Recognition of Dictyostelium PSF1 by an antibody Fv

An aspartate in a loop, met by three consecutive residues of the starting antibody, marked this site on the probable DNA replication complex GINS protein PSF1 (gins1) of Dictyostelium discoideum. All interfaces were computer-generated models, and effects on binding were predicted from them rather than measured.

Target sequence: MFTKTAIELIKELRGTDSIPHYNDTSIKATIDEMIALYEDLIKTITEHKEQKKEPFYLQHAITFHNSINRDKRCILAYLNERLNRIKEYRWSSGQSLLPDQLKERLSQNEIQFFSEYDKILTEYNSKVGLDLTIDPQPPKELYIEVRVIKELGEVVLNSGCTVNLNLNTTHFLKRSDITNLVKNGSLEHII

Starting Fv: VH: QVQLVQSGAEVKKPGASVKVSCKAFGYTFTGYYMHWVRQAPGQGLEWVGWIYPNSGGTKYAQKFQGRVTMTRDTSISTAYMELSRLRSDDTAVYYCARLGDSYRSSGFYFDYWGQGTMVTVSS VL: DIQMTQSPSSVSASVGDRVTIACRASQSISNYLNWYQQRPGKAPQLLIYAASFLQSGVPSRFSGSGSGTDFTLTINSLQPEDFATYYCQQYYSTPYTFGGGTKLEIK

Predicted structure:
């Protein structure tokens, strides 16, 4: 059955809330299938041109063509979803450095993509930081280091995470989760 | 309900090998990294390495490189750790632990642990 | 390798006390730090991930704080079931390393 390996790539992503290891083996297998299908398509077209009366020629050609396109779409969807999760990780972590567990999962091109994306975000955050006093709009995703000034106890952040904000403790938290607490003086931004 | 069930205690002589199993229940075995962590009696925790059951790919702490082999059988959702050329200081409880993570939370943590397998190396 | 230094190695405290356990990394690990609790004869259990966030089902008396190199676990109003050994663990770089542990004895 054509396209089975390609579909399993998509199922791998759908089955996890993680960035799974880059499945180089299945990608290579899917590309090899696409190459074989292309060769079969060319052979089918060539034989029809020479013989003109090959039964089921059109059905075979359509099947090969549709299978190639399905494999292509699955690979592109797989790669694109992985890139989207890498971007989302950069936002959620607030960190420019990949932990080794994640780096082990990424392809070389994906590591390069993260580096380029990080440069863009770092430049954006620097520019927004310079403009905060003139046109104060909070950045979308910015982690800041804060000190607890008033005992707040257990707080459930907008992200759904739970943190315990005890007096005089320090935390590295998303600005969007704690903006009101900083404004009301419960938390102090540490520069 | 996620559960990791390990093989029973082993007693080995120096120079022998041991193979510990860890059978996974209640989740998609191939979707999560499996780590191994050991603890010598009265001591702290020491990371041994991981296997990714989908690919069979592994990474080992340098201390164990050349003596440890991690494998899996995806048909029975079981991970294995084999440690060769055993020494008395390999006496420890060996845990398998599933790595939990989400690209939305940035956390990587051992969310479920096996019950541990005591490996005793004595002359 | 990133060294994780935990202090104190043991502490004796009474029920109701506030206990603070320190963990220091040999280099910055941002917030890539977990805290585990290990009761005698049991496997470790996750308390805190990403330095500050409580795992589901963990009592609110547990608190994690810090970033960079200096981290703390605080237990407010110590309970008898908190008798255990506590480990910090970095997940920034392999090999993943644990602190030496802090044994909490209830008196």
């Amino acid at each position: 059955m054509f396209t089975k390996t390609a579909i399993e790539l998509i199922k791998e992503l759908r089955g996890t809330d993680s960035i799974p290891h880059y499945n180089d083996t299945s990608i290579k297998a899917t590309i090899d299938e696409m190459i074989a299908l292309y060769e079969d398509l060319i052979k089918t077209i060539t034989e029809h041109k020479e013989q003109k009366k090959e039964p089921f020629y059109l059905q075979h050609a359509i099947t090969f063509h549709n299978s190639i396109n399905r494999d292509k779409r699955c690979i592109l969807a797989y790669l694109n979803e992985r890139l989207n999760r890498i971007k989302e990780y950069r936002w959620s972590s607030g960190q420019s450095l990949l932990p080794d567990q994640l780096k082990e999962r990424l392809s070389q091109n994906e590591i390069q993509f993260f580096s380029e994306y990080d440069k863009i975000l770092t430049e954006y955050n620097s520019k927004v930081g310079l403009d905060l006093t003139i046109d104060p709009q909070p950045p979308k995703e910015l982690y800041i280091e804060v000190r607890v000034i008033k005992e707040l106890g257990e707080v459930v952040l907008n992200s759904g995470c739970t943190v315990n904000l005890n007096l005089n403790t320090t935390h590295f938290l998303k600005r969007s989760d704690i903006t009101n607490l900083v404004k009301n003086g419960s938390l102090e931004h540490i520069i | 309900q996620v559960q990791l069930v390990q093989s029973g205690a082993e007693v080995k002589k120096p120079g022998a090998s041991v193979k510990v199993s860890c059978k996974a229940f209640g989740y998609t075995f191939t979707g999560y990294y499996m780590h191994w962590v050991r603890q010598a009696p009265g001591q702290g925790l020491e990371w041994v390495g991981w296997i990714y059951p989908n690919s069979g790919g592994t990474k080992y702490a340098q201390k164990f490189q050349g003596r440890v082999t991690m494998t899996r059988d995806t048909s029975i959702s079981t991970a294995y750790m084999e440690l060769s050329r055993l020494r008395s200081d390999d006496t420890a409880v060996y845990y398998c632990a599933r790595l939990g993570d989400s690209y939305r939370s940035s956390g990587f943590y051992f969310d479920y642990w096996g019950q541990g397998t005591m490996v005793t190396v004595s002359s | 390798d990133i060294q994780m230094t935990q202090s104190p190695s043991s502490v004796s405290a009474s029920v109701g006390d506030r206990v603070t356990i320190a963990c220091r990394a040999s280099q910055s690990i941002s917030n890539y730090l977990n805290w585990y609790q290990q009761r005698p004869g049991k496997a470790p259990q996750l308390l805190i991930y990403a330095a500050s966030f409580l795992q589901s089902g963990v009592p609110s008396r547990f608190s994690g704080s810090g970033s960079g190199t200096d981290f703390t676990l605080t237990i407010n109003s110590l309970q008898p079931e908190d008798f255990a050994t506590y480990y910090c663990q970095q997940y920034y770089s392999t090999p993943y390393t644990f602190g030496g542990g802090t044994k909490l004895e209830i008196k």

Numbering runs sequentially along each chain, and antibody residues are marked VH or VL. The aspartate, target D17, contacted VH S102, Y103 and R104 in CDR-H3. VH D101 and K59 formed salt bridges with target R105 and E104, respectively. CDR-L1 and CDR-L3 met the target between Q95 and Q101, while CDR-L2 and the adjoining framework reached a second patch around target V163. This design was the first reference, the standard that a mutant had to surpass to be carried forward.

1. VL S28->D/F53->S left computed binding about the same. VL F53, in CDR-L2, had rested against target C161, V163 and L173, whereas serine found no lasting partner. Hydrogen bonds from VL S52, L54 and S60 to target H171, T162 and N164 also disappeared. New packing at target S92, Q95 and L97 may have compensated. VL position 28, in CDR-L1, made no steady contact in either form.

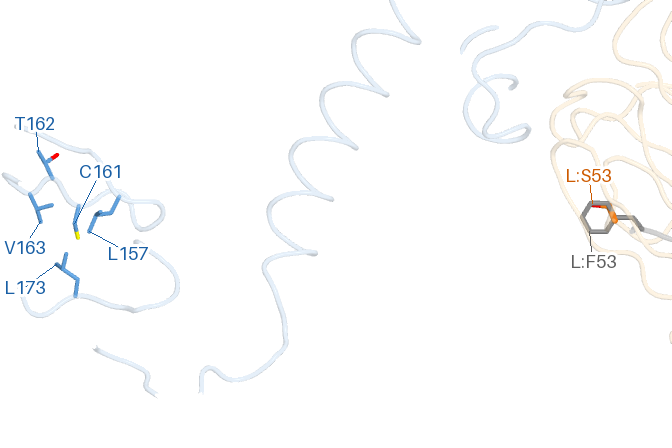
VL F53->S beside target C161, V163 and L173, with the old side chain gray, the new one orange and target residues blue. Throughout, dashed lines are the polar contacts of just the one model drawn; the text follows the consensus of the predictions, so the two can differ.

2. With VL S30->D/F53->S, the modelled interaction was essentially unchanged. In CDR-L1, aspartate kept the packing of VL S30 against target Q95 but lost its hydrogen bond. CDR-L2 gave up the same contacts as before, and VL N31 again settled against target Q95.

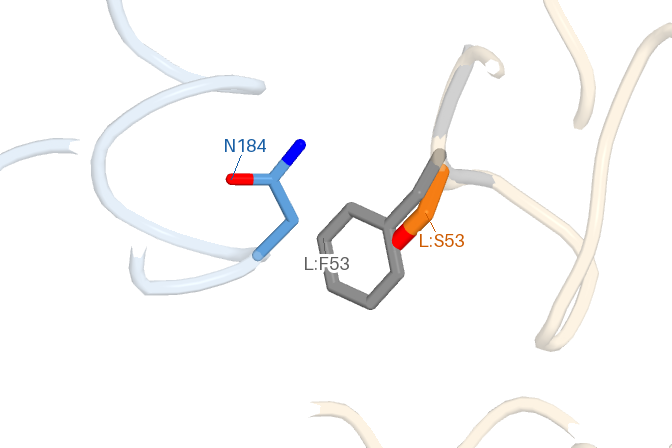
VL F53->S near target N184, with the old binder superimposed on the new pose.

3. VH G57->D/VL F53->S was predicted neither to improve nor to impair binding. VH position 57, in CDR-H2, had no persistent partner as glycine or aspartate, so the added charge apparently went unused. The losses around CDR-L2 recurred.

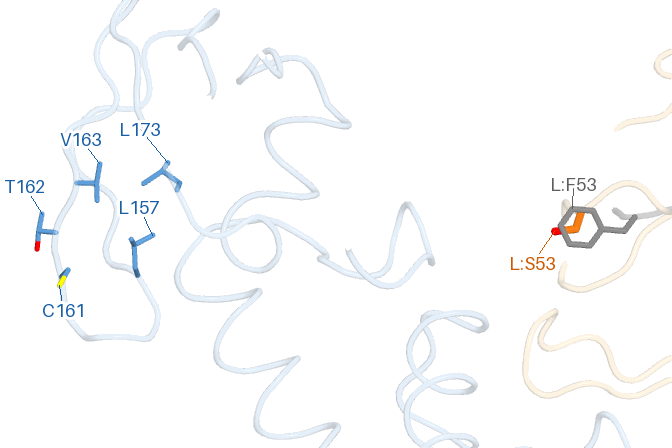
VL F53->S with target L157, C161, T162, V163 and L173.

4. Computed binding stayed level with VH S105->E/VL F53->S. Glutamate in CDR-H3 only grazed target S92, as serine had, and formed no salt bridge. The hydrophobic contacts of VL F53 were again lost without an evident net cost.

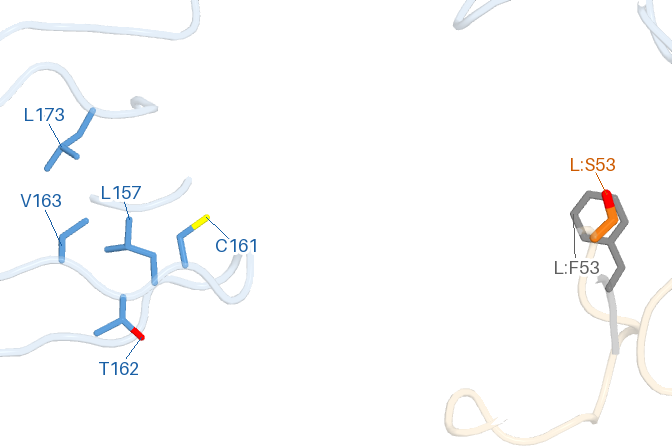
VL F53->S and the target patch containing C161, V163 and L173.

5. VH S102->T/VL F53->S made little difference to the modelled interaction. Threonine kept the hydrogen bond to the backbone of target D17 but exchanged the side-chain bond for packing, perhaps an even trade. The VH G31 backbone gained a bond to target T16, and CDR-L2 lost its usual contacts. The starting design remained the reference.

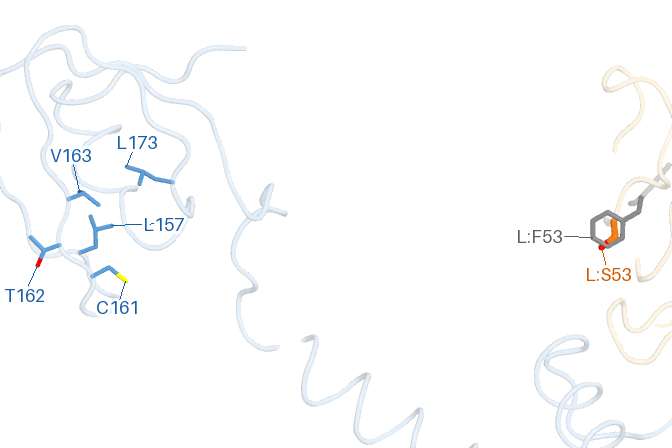
VL F53->S alongside target C161, T162, V163 and L173.

6. VH N54->H/VL F53->S was predicted to improve binding slightly and became the reference. In CDR-H2, asparagine had brushed target E12 and N23, and histidine brushed only N23. The other gains and losses matched those of mutant 1, so the contacts did not explain the small advantage.

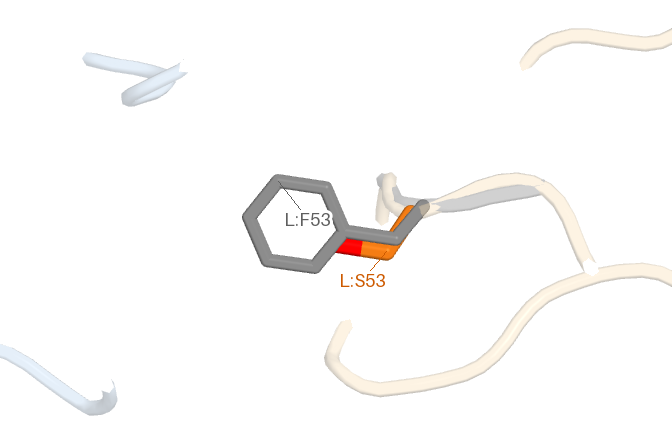
VL F53->S with the old binder overlaid on the new pose and no target residue near enough to draw.

7. The modelled interaction grew stronger with VH H54->N/VL S30->T, which became the reference. The restored VH asparagine had no steady contact. VL T30 lay against target Q95 without the hydrogen bond that serine had made. Its extra methyl group may have fitted the glutamine better or restricted the loop, since aspartate had shown the same contact pattern without benefit in mutant 2. Neither replacement was tested alone, however.

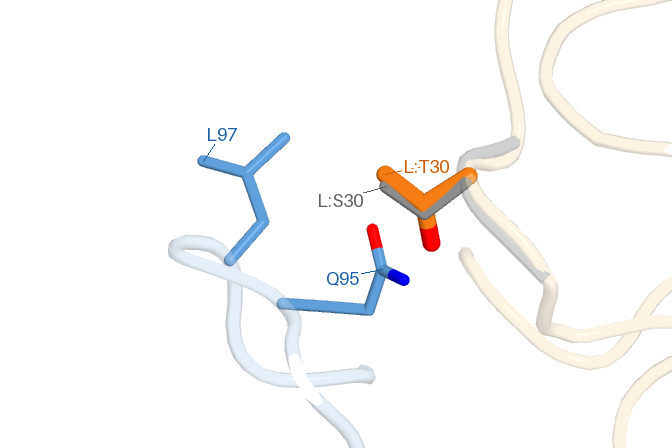
VL S30->T beside target Q95 and L97, with the old binder superimposed on the new pose.

8. With VL T30->S/S52->Y/S53->T, computed binding went down, and the mutant was set aside. VL S30 recovered its hydrogen bond to target Q95, the two CDR-L2 positions remained without stable partners, and VH Y52 lost its packing against target H21. The recovered bond was evidently insufficient, although the decline could not be assigned to one replacement.

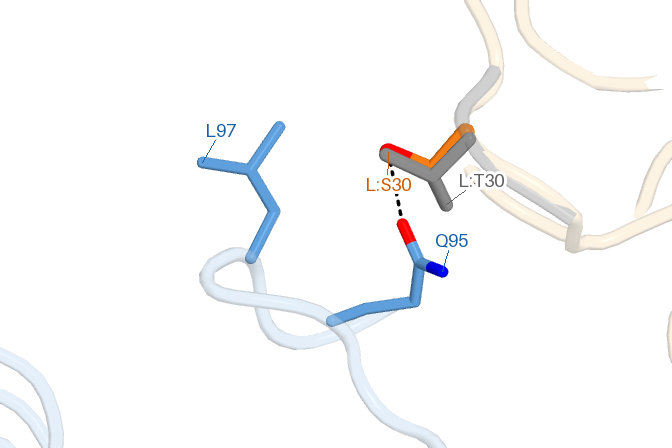
VL T30->S next to target Q95 and L97.

9. VH Y52->F/VL T30->S was predicted to impair binding and was not retained. Phenylalanine in CDR-H2 preserved the ring contact with target H21, and serine again bonded to target Q95. Because mutants 8 and 9 shared VL T30->S, a preference for threonine was the simplest inference, though removal of the tyrosine hydroxyl might also have mattered.

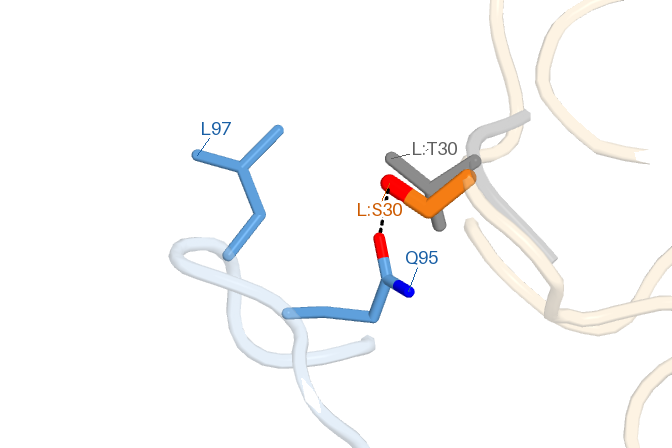
VL T30->S near target Q95 and L97, with the old binder overlaid on the new pose.

10. Computed binding went up with VH G100->V/S105->N, and this pair of CDR-H3 replacements entered the reference. Valine, like glycine, made no steady target contact, and asparagine, like serine, only skimmed target S92. The contact changes lay elsewhere: VH Y103 gained packing against target Y89, and the VH S106 backbone bonded to target S92. Meanwhile VH Y52, L99 and F108 lost contacts with target H21, Q101 and Y89, respectively. Valine allows less backbone freedom than glycine, so the pair may have acted by shaping the loop, but their contributions were not separated.

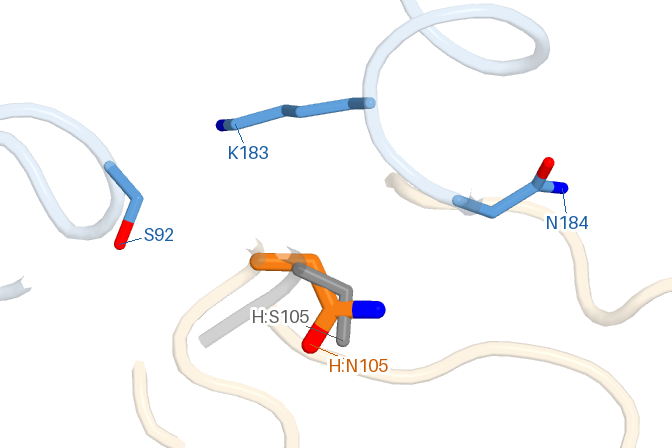
VH S105->N with target S92, K183 and N184, the old binder being superimposed on the new pose.

11. VH S106->A had no appreciable effect on computed binding, and the reference kept serine. Alanine maintained the CDR-H3 packing against target Y89, S92 and S93 but lost the backbone bond to S92. The VH R104 backbone bonded to that residue instead, and VH Y33 gained bonds to target H21 and R105. A small side chain seemed sufficient here, with or without a hydroxyl.

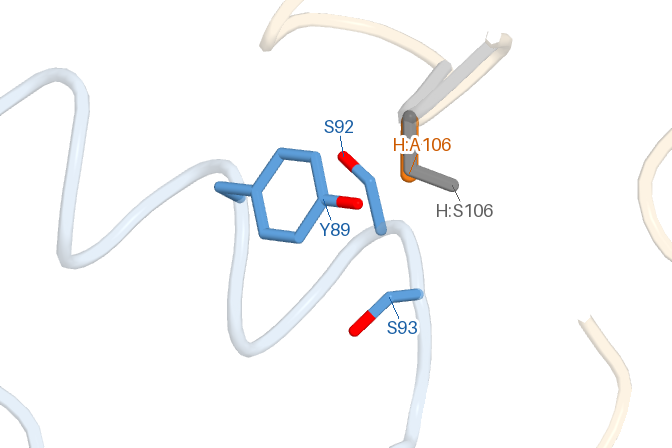
VH S106->A among target Y89, S92 and S93.

12. VL Y96->W made the modelled interaction slightly weaker and was not carried forward. In the reference, this CDR-L3 tyrosine scarcely reached target Q101, whereas the larger indole packed against it. VH Y33 also gained contacts with target H21 and R105. However, VH Y103 lost its packing with target S18, and VL N31 and T94 lost hydrogen bonds to target S93 and D100. The added bulk may have disturbed the fit elsewhere.

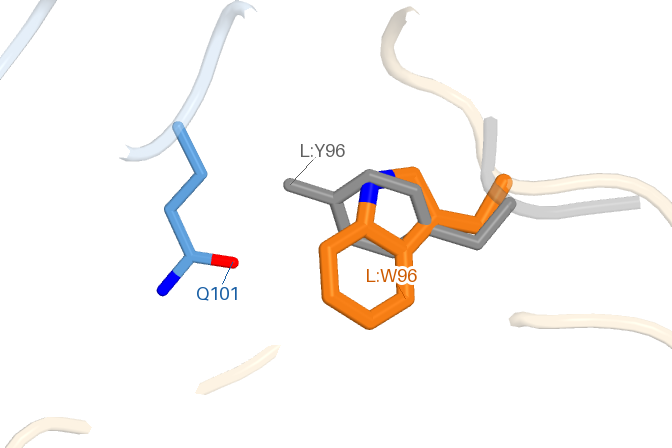
VL Y96->W beside target Q101.

13. VH V100->G/VH N105->S/VL T30->G lowered computed binding, leaving the reference in place. The pose shifted, and VL G30 retained only a glancing contact with target Q95. The two reverted VH positions still had little or no direct contact, but the packing at target Y89 and the bond to S92 acquired in mutant 10 were lost. New contacts with target E104, Q101 and Y89 apparently did not compensate. Greater flexibility in either loop could have contributed.

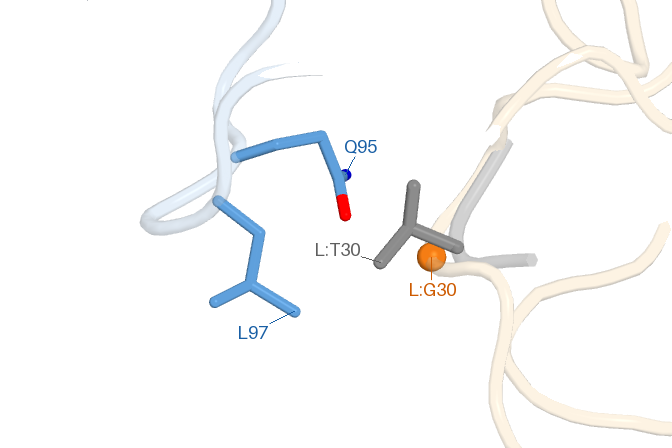
VL T30->G with target Q95 and L97.

14. The modelled interaction weakened with VH N105->L/VL Q55->S, and neither replacement was kept. Leucine touched target S92 as lightly as asparagine had, and VL position 55, in CDR-L2, had no regular partner before or after. VH S106 and Y33 gained hydrogen bonds to target S92 and R105, while VL N31 and T94 lost theirs to target S93 and D100. The same two bonds had disappeared in mutant 12, suggesting that they helped to seat VL.

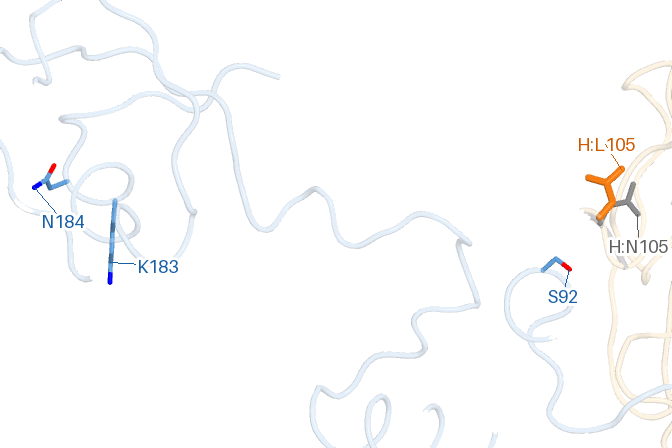
VH N105->L near target S92, K183 and N184.

The best design was mutant 10, which carried VH G100->V/S105->N and VL S30->T/F53->S. Its interface was modelled with confidence, and its predicted binding was far better than that of the starting design.

Final Fv: VH: QVQLVQSGAEVKKPGASVKVSCKAFGYTFTGYYMHWVRQAPGQGLEWVGWIYPNSGGTKYAQKFQGRVTMTRDTSISTAYMELSRLRSDDTAVYYCARLVDSYRNSGFYFDYWGQGTMVTVSS VL: DIQMTQSPSSVSASVGDRVTIACRASQSITNYLNWYQQRPGKAPQLLIYAASSLQSGVPSRFSGSGSGTDFTLTINSLQPEDFATYYCQQYYSTPYTFGGGTKLEIK

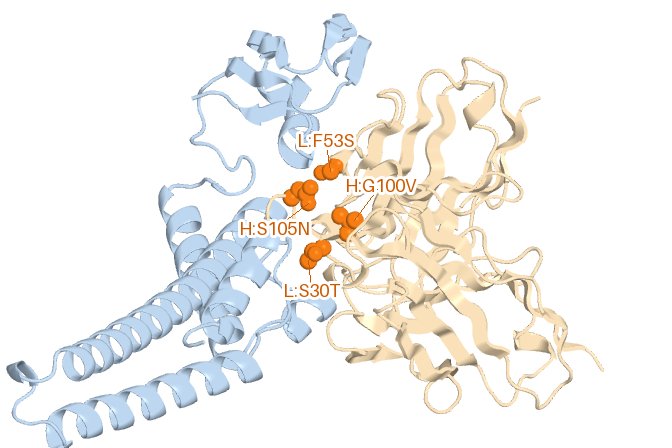
The final complex, with the target pale blue, the binder pale orange and the side chains that differ from the start as orange spheres.

The predictions favored an interface built around CDR-H3. An aromatic residue, VH Y103, lay against target D17, S18, I19, R85, E88 and Y89, and a small residue at VH 106 fitted beside target Y89, S92 and S93. Complementary charges paired VH R104, D101 and K59 with target D17, R105 and E104. VL Y32 and Y92 covered the target loop from Q95 to P99, and CDR-L3 bonded to target D100. These tyrosines and charges were never replaced, so their importance was inferred from contacts alone.

Among the varied positions, the models favored threonine at VL 30 and valine with asparagine at VH 100 and 105, while an aromatic ring at VL 53 appeared dispensable. Mutants with added acidic residues brought no predicted gain. The predictions argued mildly against tryptophan at VL 96, and more clearly against combinations that shrank VL T30 or replaced VH N105, even when new hydrogen bonds appeared.